# Editing an antibody Fv against CsbD

The target is CsbD, a putative stress response protein from Salinisphaeraceae. Its site combines helical surfaces with neighboring loop residues, mixing charged side chains with aromatic ones.

Target sequence: MAQSSDKWEGRWDRVKGKAREHFGRLTDDDVEEARGKRENLLGKIQEKYGETKEKAEEMLKDFERRHF

Starting Fv: VH: QVHLEESGGGLVKPGGSLRLSCVASGFTSDDLDDSWIRQAPGKGLEWLSYINGDGDYTSNADSMKGRFTISRDNARSSLYLQVHSLRVEDTAVYYCAREDSRISSSPRPFAHWGQGTLVTVSS VL: QSALTQPPSASGTPGQRVTISCSGSSSNIGGGNVHWYQQLPGTAPKLLIYSNNKRPSGVPDRFSGSRSGTSASLAISGLRSEDEADYYCAAYTFSSRPQVFGTGTKVTVL

Predicted complex (target, then binder):
């Protein structure tokens, strides 16, 4: 799990298009504002979906299982 | 040509158990994500269980938790659903379905389906 | 398990356009992608539309899909007798399960 956040930063250009596709409430600006950092994307998911950090973490882990 | 084929259905009494199987052939990779989906007579589609390509992550519909267990054996290109404590309302056609990594989508759709295997739960 | 709401039936004559609605919520259709499946009588479902409006290889262009707000729509233009089938929408719920299905629509060709 700790390696997932390092993997995110290393692969961001390949993954950001998939994140935009997967999380339909995120705008291109939202994805760019994450700057390849997992915690930033997690915060955007919480904000735009109105979910708890715990639920947003589940949503993001599901994304990671599909694309990493 | 890719193909999924279910087996293991049949007539079973309430409280009984069955093991459903799905064999994949013609696919270029055995590490694709799979699900079991059922359809009761005259009813719609109901997702039951999911397993990732490696087999190390699974999830089940809340209503089926504890009674249904999904697994896979990638060396045999096989997917399984173990069903326990069967009830009359579990009577349905059970389909295996596979995502296709070549489809550019997130999340991926069920691109491949088997023909289904009928489970009838009756006294 | 929550279902997306579809009309139970739709009908048309050959050559007409038929549309099928799929109503969801902000937690599924409103936040993610919609897929559509066709189930011909006595057969397994088949992928018809993915990611709202994309057609897999082999699906004719008279099938089209769209998503707006918390709803999605499938359109069948140039209706043919072989289009008589059940149609299901499906949407991701941002949970561990991959999709939730709609209630299904039976299309009849008159």
């Amino acid at each position: 799990m700790a390696q997932s956040s390092d993997k995110w930063e290393g692969r961001w250009d390949r993954v950001k298009g998939k994140a935009r596709e997967h999380f339909g409430r995120l705008t291109d600006d939202d994805v760019e504002e994450a700057r390849g950092k997992r915690e930033n994307l997690l915060g955007k998911i919480q904000e735009k979906y109105g979910e708890t950090k715990e639920k947003a973490e589940e949503m993001l882990k599901d994304f990671e299982r599909r694309h990493f | 040509q890719v193909h999924l084929e279910e087996s293991g259905g049949g007539l079973v009494k309430p409280g009984g158990s069955l093991r459903l199987s799905c064999v994949a052939s013609g696919f270029t990779s055995d590490d694709l994500d799979d699900s079991w989906i059922r359809q009761a007579p005259g009813k719609g589609l109901e997702w039951l269980s999911y397993i990732n390509g490696d087999g190390d992550y699974t999830s089940n519909a809340d209503s089926m938790k504890g009674r249904f267990t999904i697994s896979r054996d990638n060396a045999r290109s096989s997917l399984y659903l173990q069903v326990h404590s069967l009830r009359v309302e579990d009577t349905a056609v059970y389909y295996c379905a596979r995502e296709d990594s070549r489809i550019s989508s997130s999340p991926r759709p069920f691109a491949h389906w088997g023909q289904g295997t009928l489970v009838t739960v009756s006294s | 398990q929550s279902a997306l709401t579809q009309p139970p039936s739709a009908s048309g004559t050959p050559g007409q356009r038929v549309t099928i609605s799929c109503s969801g919520s902000s937690s599924n259709i409103g936040g993610g992608n919609v897929h559509w499946y066709q189930q011909l009588p006595g057969t397994a479902p088949k992928l018809l539309i993915y990611s709202n409006n994309k057609r897999p290889s082999g699906v004719p262009d008279r099938f089209s899909g769209s998503r707006s707000g918390t709803s999605a729509s499938l359109a069948i233009s140039g209706l043919r007798s072989e289009d008589e089938a059940d149609y299901y929408c499906a949407a991701y719920t941002f949970s561990s399960r991959p999709q939730v299905f709609g209630t299904g629509t039976k299309v009849t060709v008159l």

Numbering runs sequentially along each chain. Binder residues are marked VH or VL, and unmarked residues belong to CsbD. All structures and binding outcomes here are predicted by computation rather than measured in a laboratory.

At the start, VH Glu99 forms a salt bridge with Arg66, VH Tyr57 meets Arg65, and VL Phe94 rests against His22, Phe23, Tyr49 and Met59. Each trial modifies the working design, meaning the best one so far.

## Trial 1

How does VH N52L affect predicted binding?

It reduces it. VH Asn52, in CDR-H2, has no lasting target contact, and the leucine variant cannot be placed reliably, so contacts do not explain the loss.

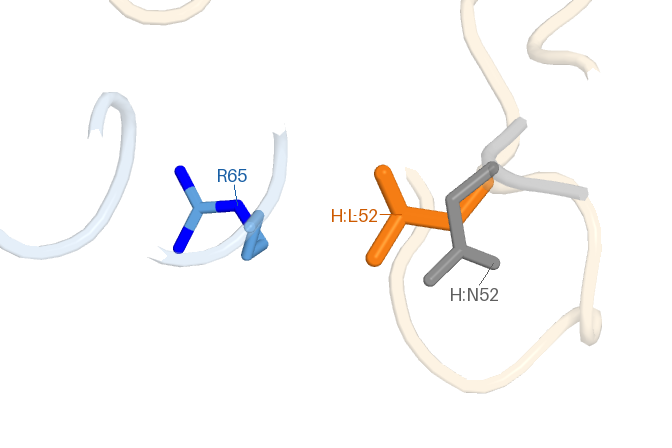
VH N52L overlaid on the working design's pose near Arg65, with the old side chain gray, the new one orange and the target blue. In every panel, a dashed line is a polar contact in that particular model; the text counts only contacts that most of the models share.

## Trial 2

Does VH D34M/N52L/S105A sacrifice binding strength?

Yes, predicted strength falls. VH Asp34 in CDR-H1 and VH Asn52 lack steady partners, while VH Ser105 in CDR-H3 only grazes Lys18, Glu21 and His67. The variant's placement is uncertain. VH N52L is unfavorable alone and may account for the drop.

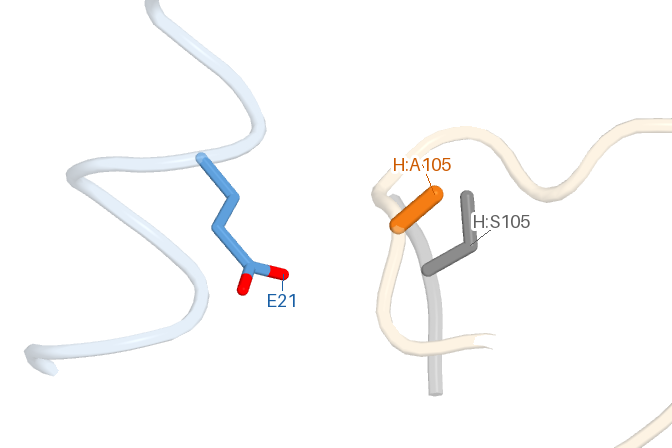
VH S105A beside Glu21.

## Trial 3

Would VL Q99L be preferred over the working design?

No, the working design is predicted to bind better. VL Gln99, in CDR-L3, does not consistently touch CsbD, and the variant yields no dependable complex, leaving the cause open.

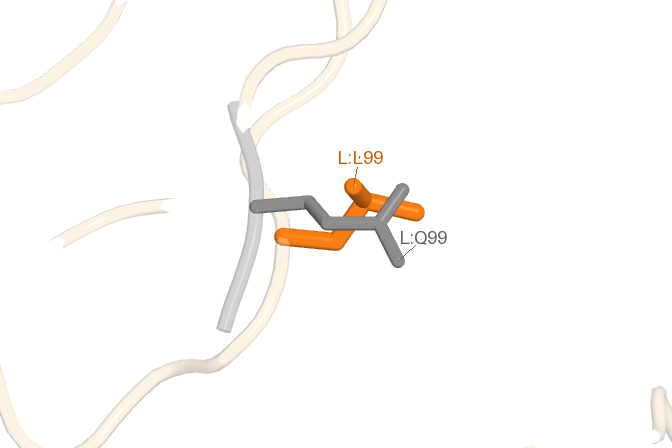
VL Q99L, with no target residue close enough to show.

## Trial 4

Would VH D56S/S105A/P109V make a stronger or weaker binder?

Stronger, by prediction, and it becomes the working design. The Fv shifts on the target. Where serine made glancing contact, VH Ala105 nestles against Lys18 and Glu21, and its backbone hydrogen-bonds to Glu21, Arg66 and His67. The backbones of VH Ser104 and VH Ser106 also reach Arg66. VH Pro107 replaces VH Ser106 against His22, and VH Tyr57 loses its hydrogen bond to Arg65.

Closer seating of CDR-H3 plausibly explains the gain. VH positions 56 and 109 have no steady target contact before or after, but may influence loop shape, so no single edit earns the credit.

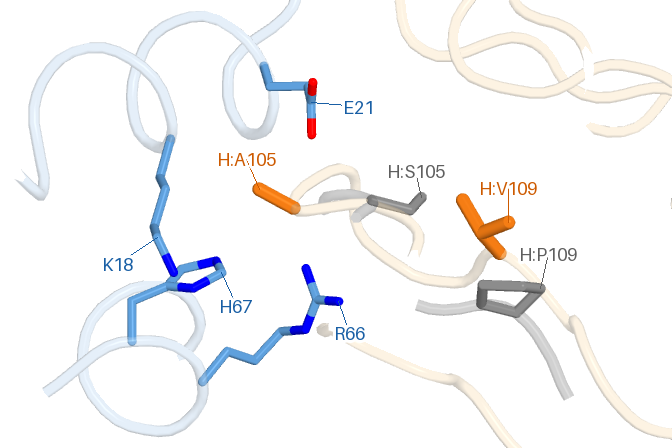
VH S105A/P109V with Lys18, Glu21, Arg66 and His67.

## Trial 5

What does VH S101A with VL N33S/Y92I do to binding?

Predicted binding is greatly reduced. In the working design, VL Asn33 in CDR-L1 hydrogen-bonds to the backbone of Glu21, His22 and Gly24. VL Tyr92 now only brushes His22 and Asp62, as VH Ser101 does Arg66. Serine may be too short to replace the asparagine, but with combined edits and no reliable variant structure, that remains an inference.

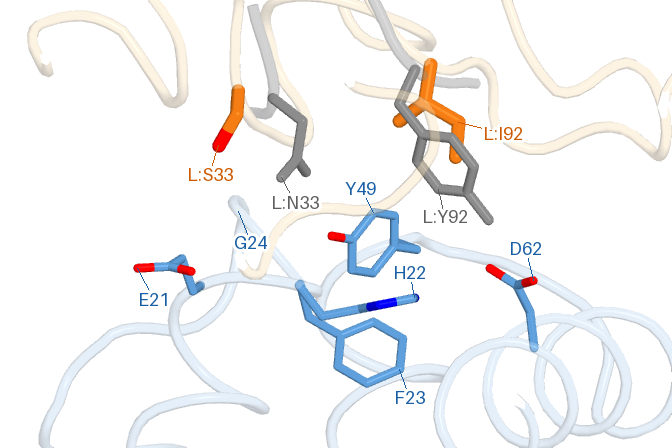
VL N33S/Y92I overlaid on the working design's pose, near Glu21, His22, Gly24 and Asp62.

## Trial 6

Does VH N52L cost binding strength in the current working design?

Yes, it is again predicted to weaken binding. Since the shift, VH Asn52 lies against Arg65. The leucine variant has no well-defined placement; a polar amide may suit this charged neighborhood better than a hydrocarbon.

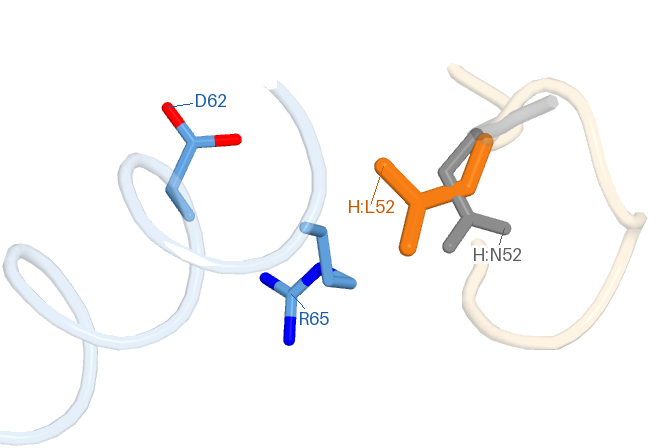
VH N52L overlaid on the working design's pose, near Asp62 and Arg65.

## Trial 7

Would VH Y50M/E99L/S101D be the better choice for engaging CsbD?

No, the working design is expected to bind far better. Leucine cannot keep the salt bridge from VH Glu99 to Arg66, and aspartate at VH position 101, where serine skimmed that arginine, apparently does not compensate. VH Tyr50 had only slight contact with Asp62. The lost bridge is a likely cause, though the edits are not separated and the new arrangement is unresolved.

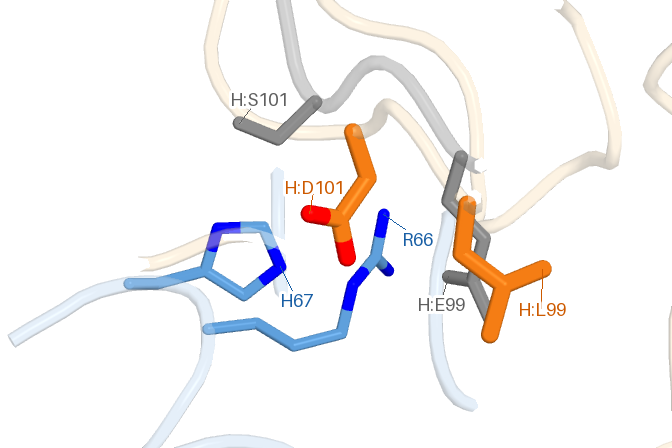
VH E99L/S101D overlaid on the working design's pose, near Arg66 and His67.

## Trial 8

Is the Fv a stronger or weaker binder with VH S101R and VL G30R/F94M?

Much weaker in the prediction, with no trustworthy placement. Beforehand, the VL Gly30 backbone bonds to Arg25, VH Ser101 sits by Arg66, and VL Phe94 leans on Tyr49, Glu51 and Met59. Each new arginine could be repelled by a target arginine, and methionine gives up a flat aromatic face. Any of these may contribute.

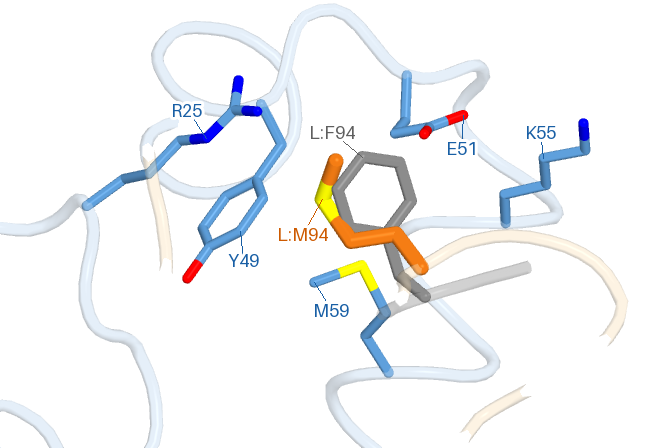
VL F94M with Arg25, Tyr49, Glu51, Lys55 and Met59.

## Trial 9

What is the binding consequence of VH D34M alone?

Predicted binding is essentially unaltered, and the edit is not kept. Neither side chain steadily contacts CsbD. Neighboring VH Asp33 gains a salt bridge to Arg66, perhaps offsetting lost backbone bonds from VH Ser104 to Arg66, VH Ala105 to His67 and VL Gly31 to Arg25.

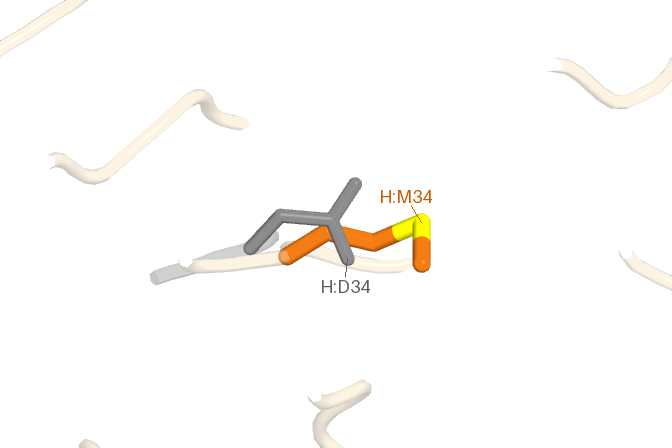
VH D34M, with no target residue near enough to draw.

## Trial 10

Does VH S106Q give up binding strength?

Yes, modelled strength declines. Glutamine keeps this CDR-H3 position's backbone bond to Arg66, adds a hydrogen bond to the Glu21 backbone, and presses against Glu21 and His22. However, VL Lys54 loses its salt bridge to Glu21, and VL Phe94 leaves Glu51. The longer side chain may disturb more than it adds.

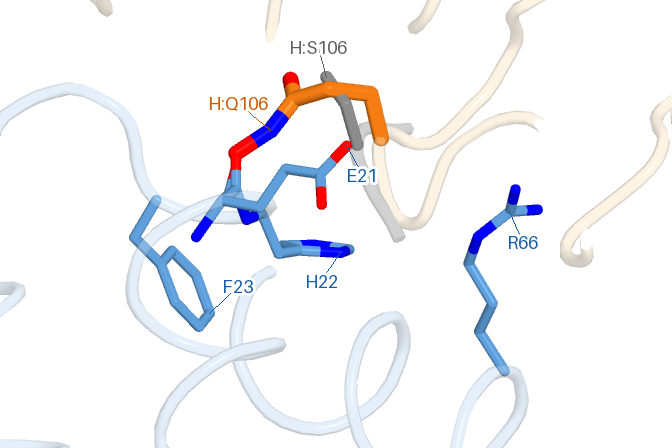
VH S106Q with Glu21, His22, Phe23 and Arg66.

## Trial 11

Is VH N52F preferable to the working design?

No, its predicted binding is far worse. A bulky ring replaces the amide beside Arg65, and no convincing complex emerges. Together with the leucine results, this suggests the position tolerates large hydrophobic groups poorly.

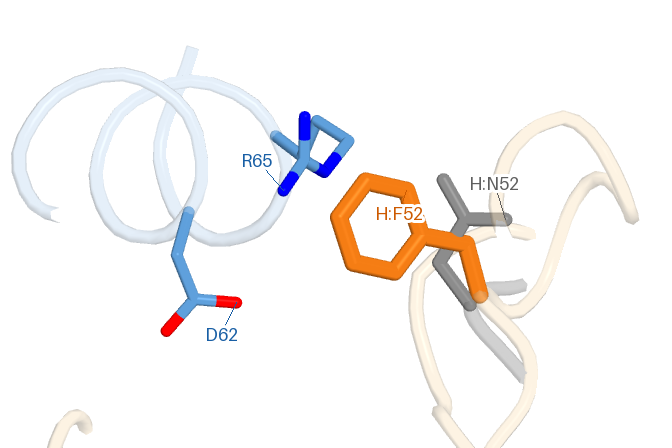
VH N52F overlaid on the working design's pose, near Asp62 and Arg65.

## Trial 12

Would VH D33T with VL G30S/F94Y strengthen or weaken binding?

It is predicted to weaken it. VH Thr33 removes a negative charge near Asp62 but finds no partner. VL Ser30 retains the backbone bond to Arg25, and VH Ala105 gains one to His22. VL Tyr94 stays against Tyr49 and Met59 but loses Glu51. Its added hydroxyl may fit poorly, though these mixed changes identify no clear cause.

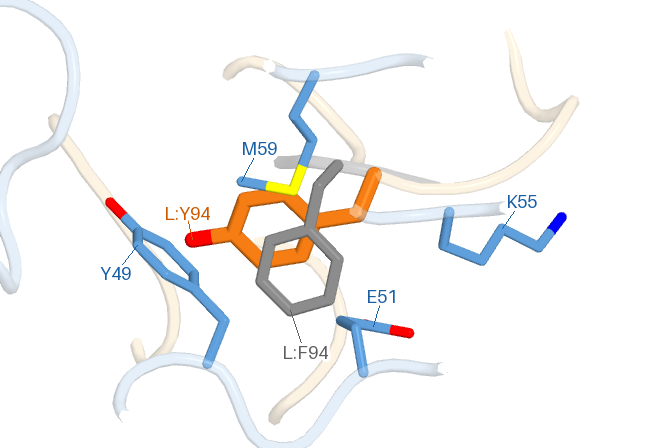
VL F94Y with Tyr49, Glu51, Lys55 and Met59.

## Trial 13

How does binding respond to VH A105G?

It is predicted to stay about the same, so alanine remains. Glycine keeps the backbone bonds to Glu21 and Arg66, while losing the His67 bond and the packing against Lys18 and Glu21. VL contacts with Glu21, Arg25 and Glu51 also lapse. The backbone here seems to matter more than the methyl group.

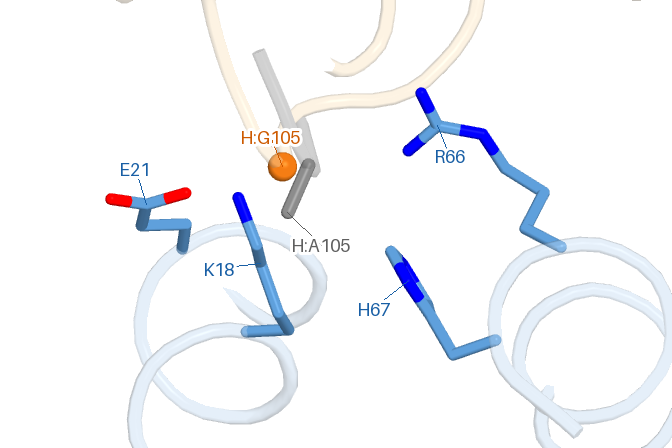
VH A105G with Lys18, Glu21, Arg66 and His67.

## Trial 14

Is binding strength sacrificed by VH A105T?

Yes, computed binding is weaker. Threonine keeps the backbone bonds to Glu21 and Arg66 and adds a side-chain bond to Glu21. It lies against Lys18 and His67, losing alanine's Glu21 packing and His67 backbone bond. Elsewhere, VH Asp33 pairs with Arg66 and VL Phe94 leaves Glu51. Since glycine is tolerated, the branched side chain may simply be too bulky.

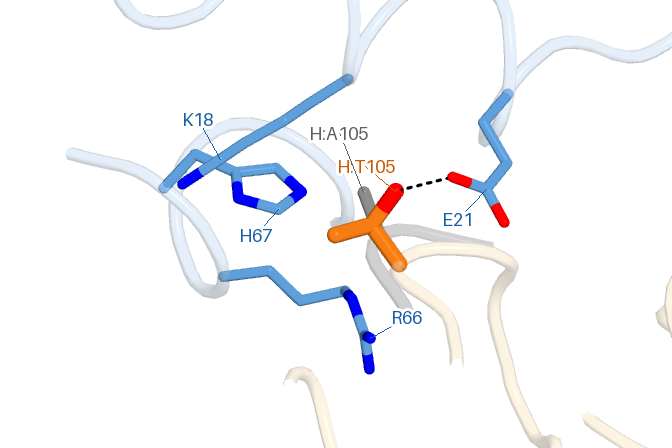
VH A105T with Lys18, Glu21, Arg66 and His67.

## Trial 15

Would VL G32Y be favored over the working design?

No, it is predicted to bind far less well, and its position on CsbD is uncertain. VL Gly32 lightly touches Gly24. Tyrosine may crowd this approach or distort CDR-L1, whose adjacent residues hydrogen-bond to the target.

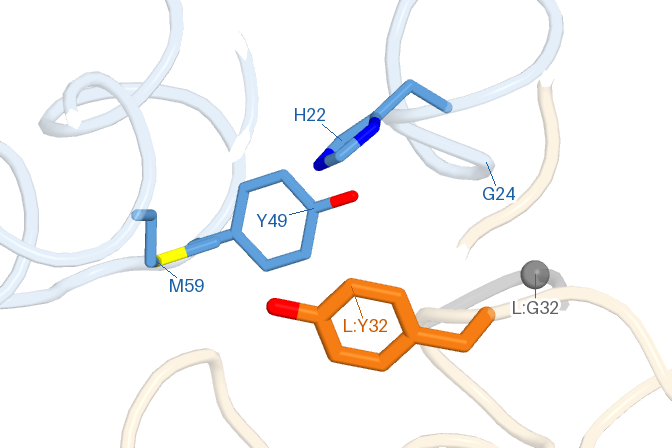
VL G32Y with His22, Gly24, Tyr49 and Met59.

## Trial 16

Does VL P98A give a stronger or weaker binder?

A much stronger one by prediction, and the edit is kept. Neither proline nor alanine at this CDR-L3 position steadily touches CsbD. Elsewhere, VL Phe94 trades Glu51 for His22, VH Ala105 gains a backbone bond to His22, and VH Asp33 pairs with Arg66. Salt bridges from VH Arg108 to Asp62 and VL Lys54 to Glu21 disappear. Removing proline's constraint may let the loop settle better, although the contacts alone do not explain so large a gain.

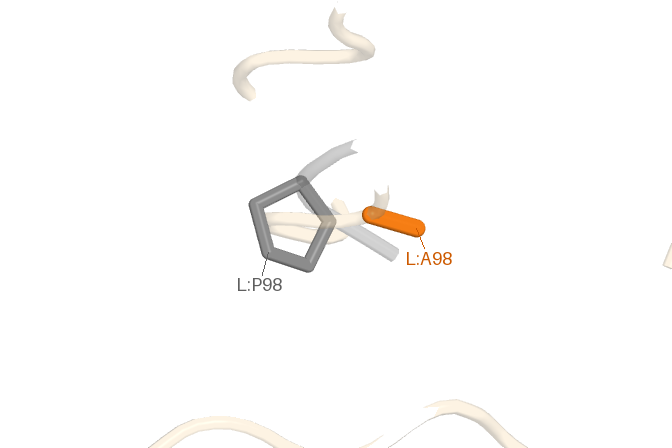
VL P98A, with no target residue within drawing range.

## What CsbD wants from a binder

The best design carries VH D56S/S105A/P109V and VL P98A. It is predicted to bind far better than the start, with moderate confidence in its modelled interface.

Final Fv: VH: QVHLEESGGGLVKPGGSLRLSCVASGFTSDDLDDSWIRQAPGKGLEWLSYINGDGSYTSNADSMKGRFTISRDNARSSLYLQVHSLRVEDTAVYYCAREDSRISASPRVFAHWGQGTLVTVSS VL: QSALTQPPSASGTPGQRVTISCSGSSSNIGGGNVHWYQQLPGTAPKLLIYSNNKRPSGVPDRFSGSRSGTSASLAISGLRSEDEADYYCAAYTFSSRAQVFGTGTKVTVL

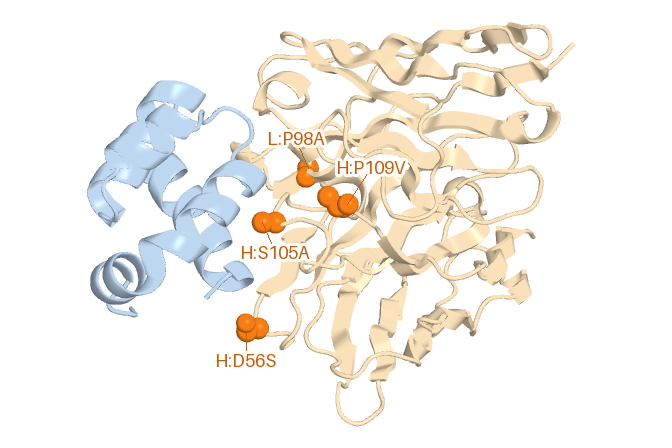
The final complex, with CsbD pale blue, the Fv pale orange and side chains changed from the start as orange spheres.

The predictions favor a CDR-H3 whose backbone lies close to Glu21, His22, Arg66 and His67, with alanine or glycine at VH 105, a small serine at VH 106, and VH Pro107 against His22. Acidic VH Asp33 and VH Glu99 meet Arg66, while aromatic VH Tyr57 rests on Arg65.

In VL, they favor a glycine-rich CDR-L1, VL Asn33 bonding to the target backbone, and VL Phe94 against His22, Phe23, Tyr49 and Met59. Basic VL Arg97 complements Glu58 and Asp62, and alanine is preferred to proline next to it.

They disfavor large hydrophobic residues at VH 52, leucine at VL 99, and added bulk at VH 105, VH 106 or VL 32. Replacing VH Glu99, VL Asn33 or VL Phe94, or adding arginines near the target's own, also looks risky, although that evidence comes only from combined edits.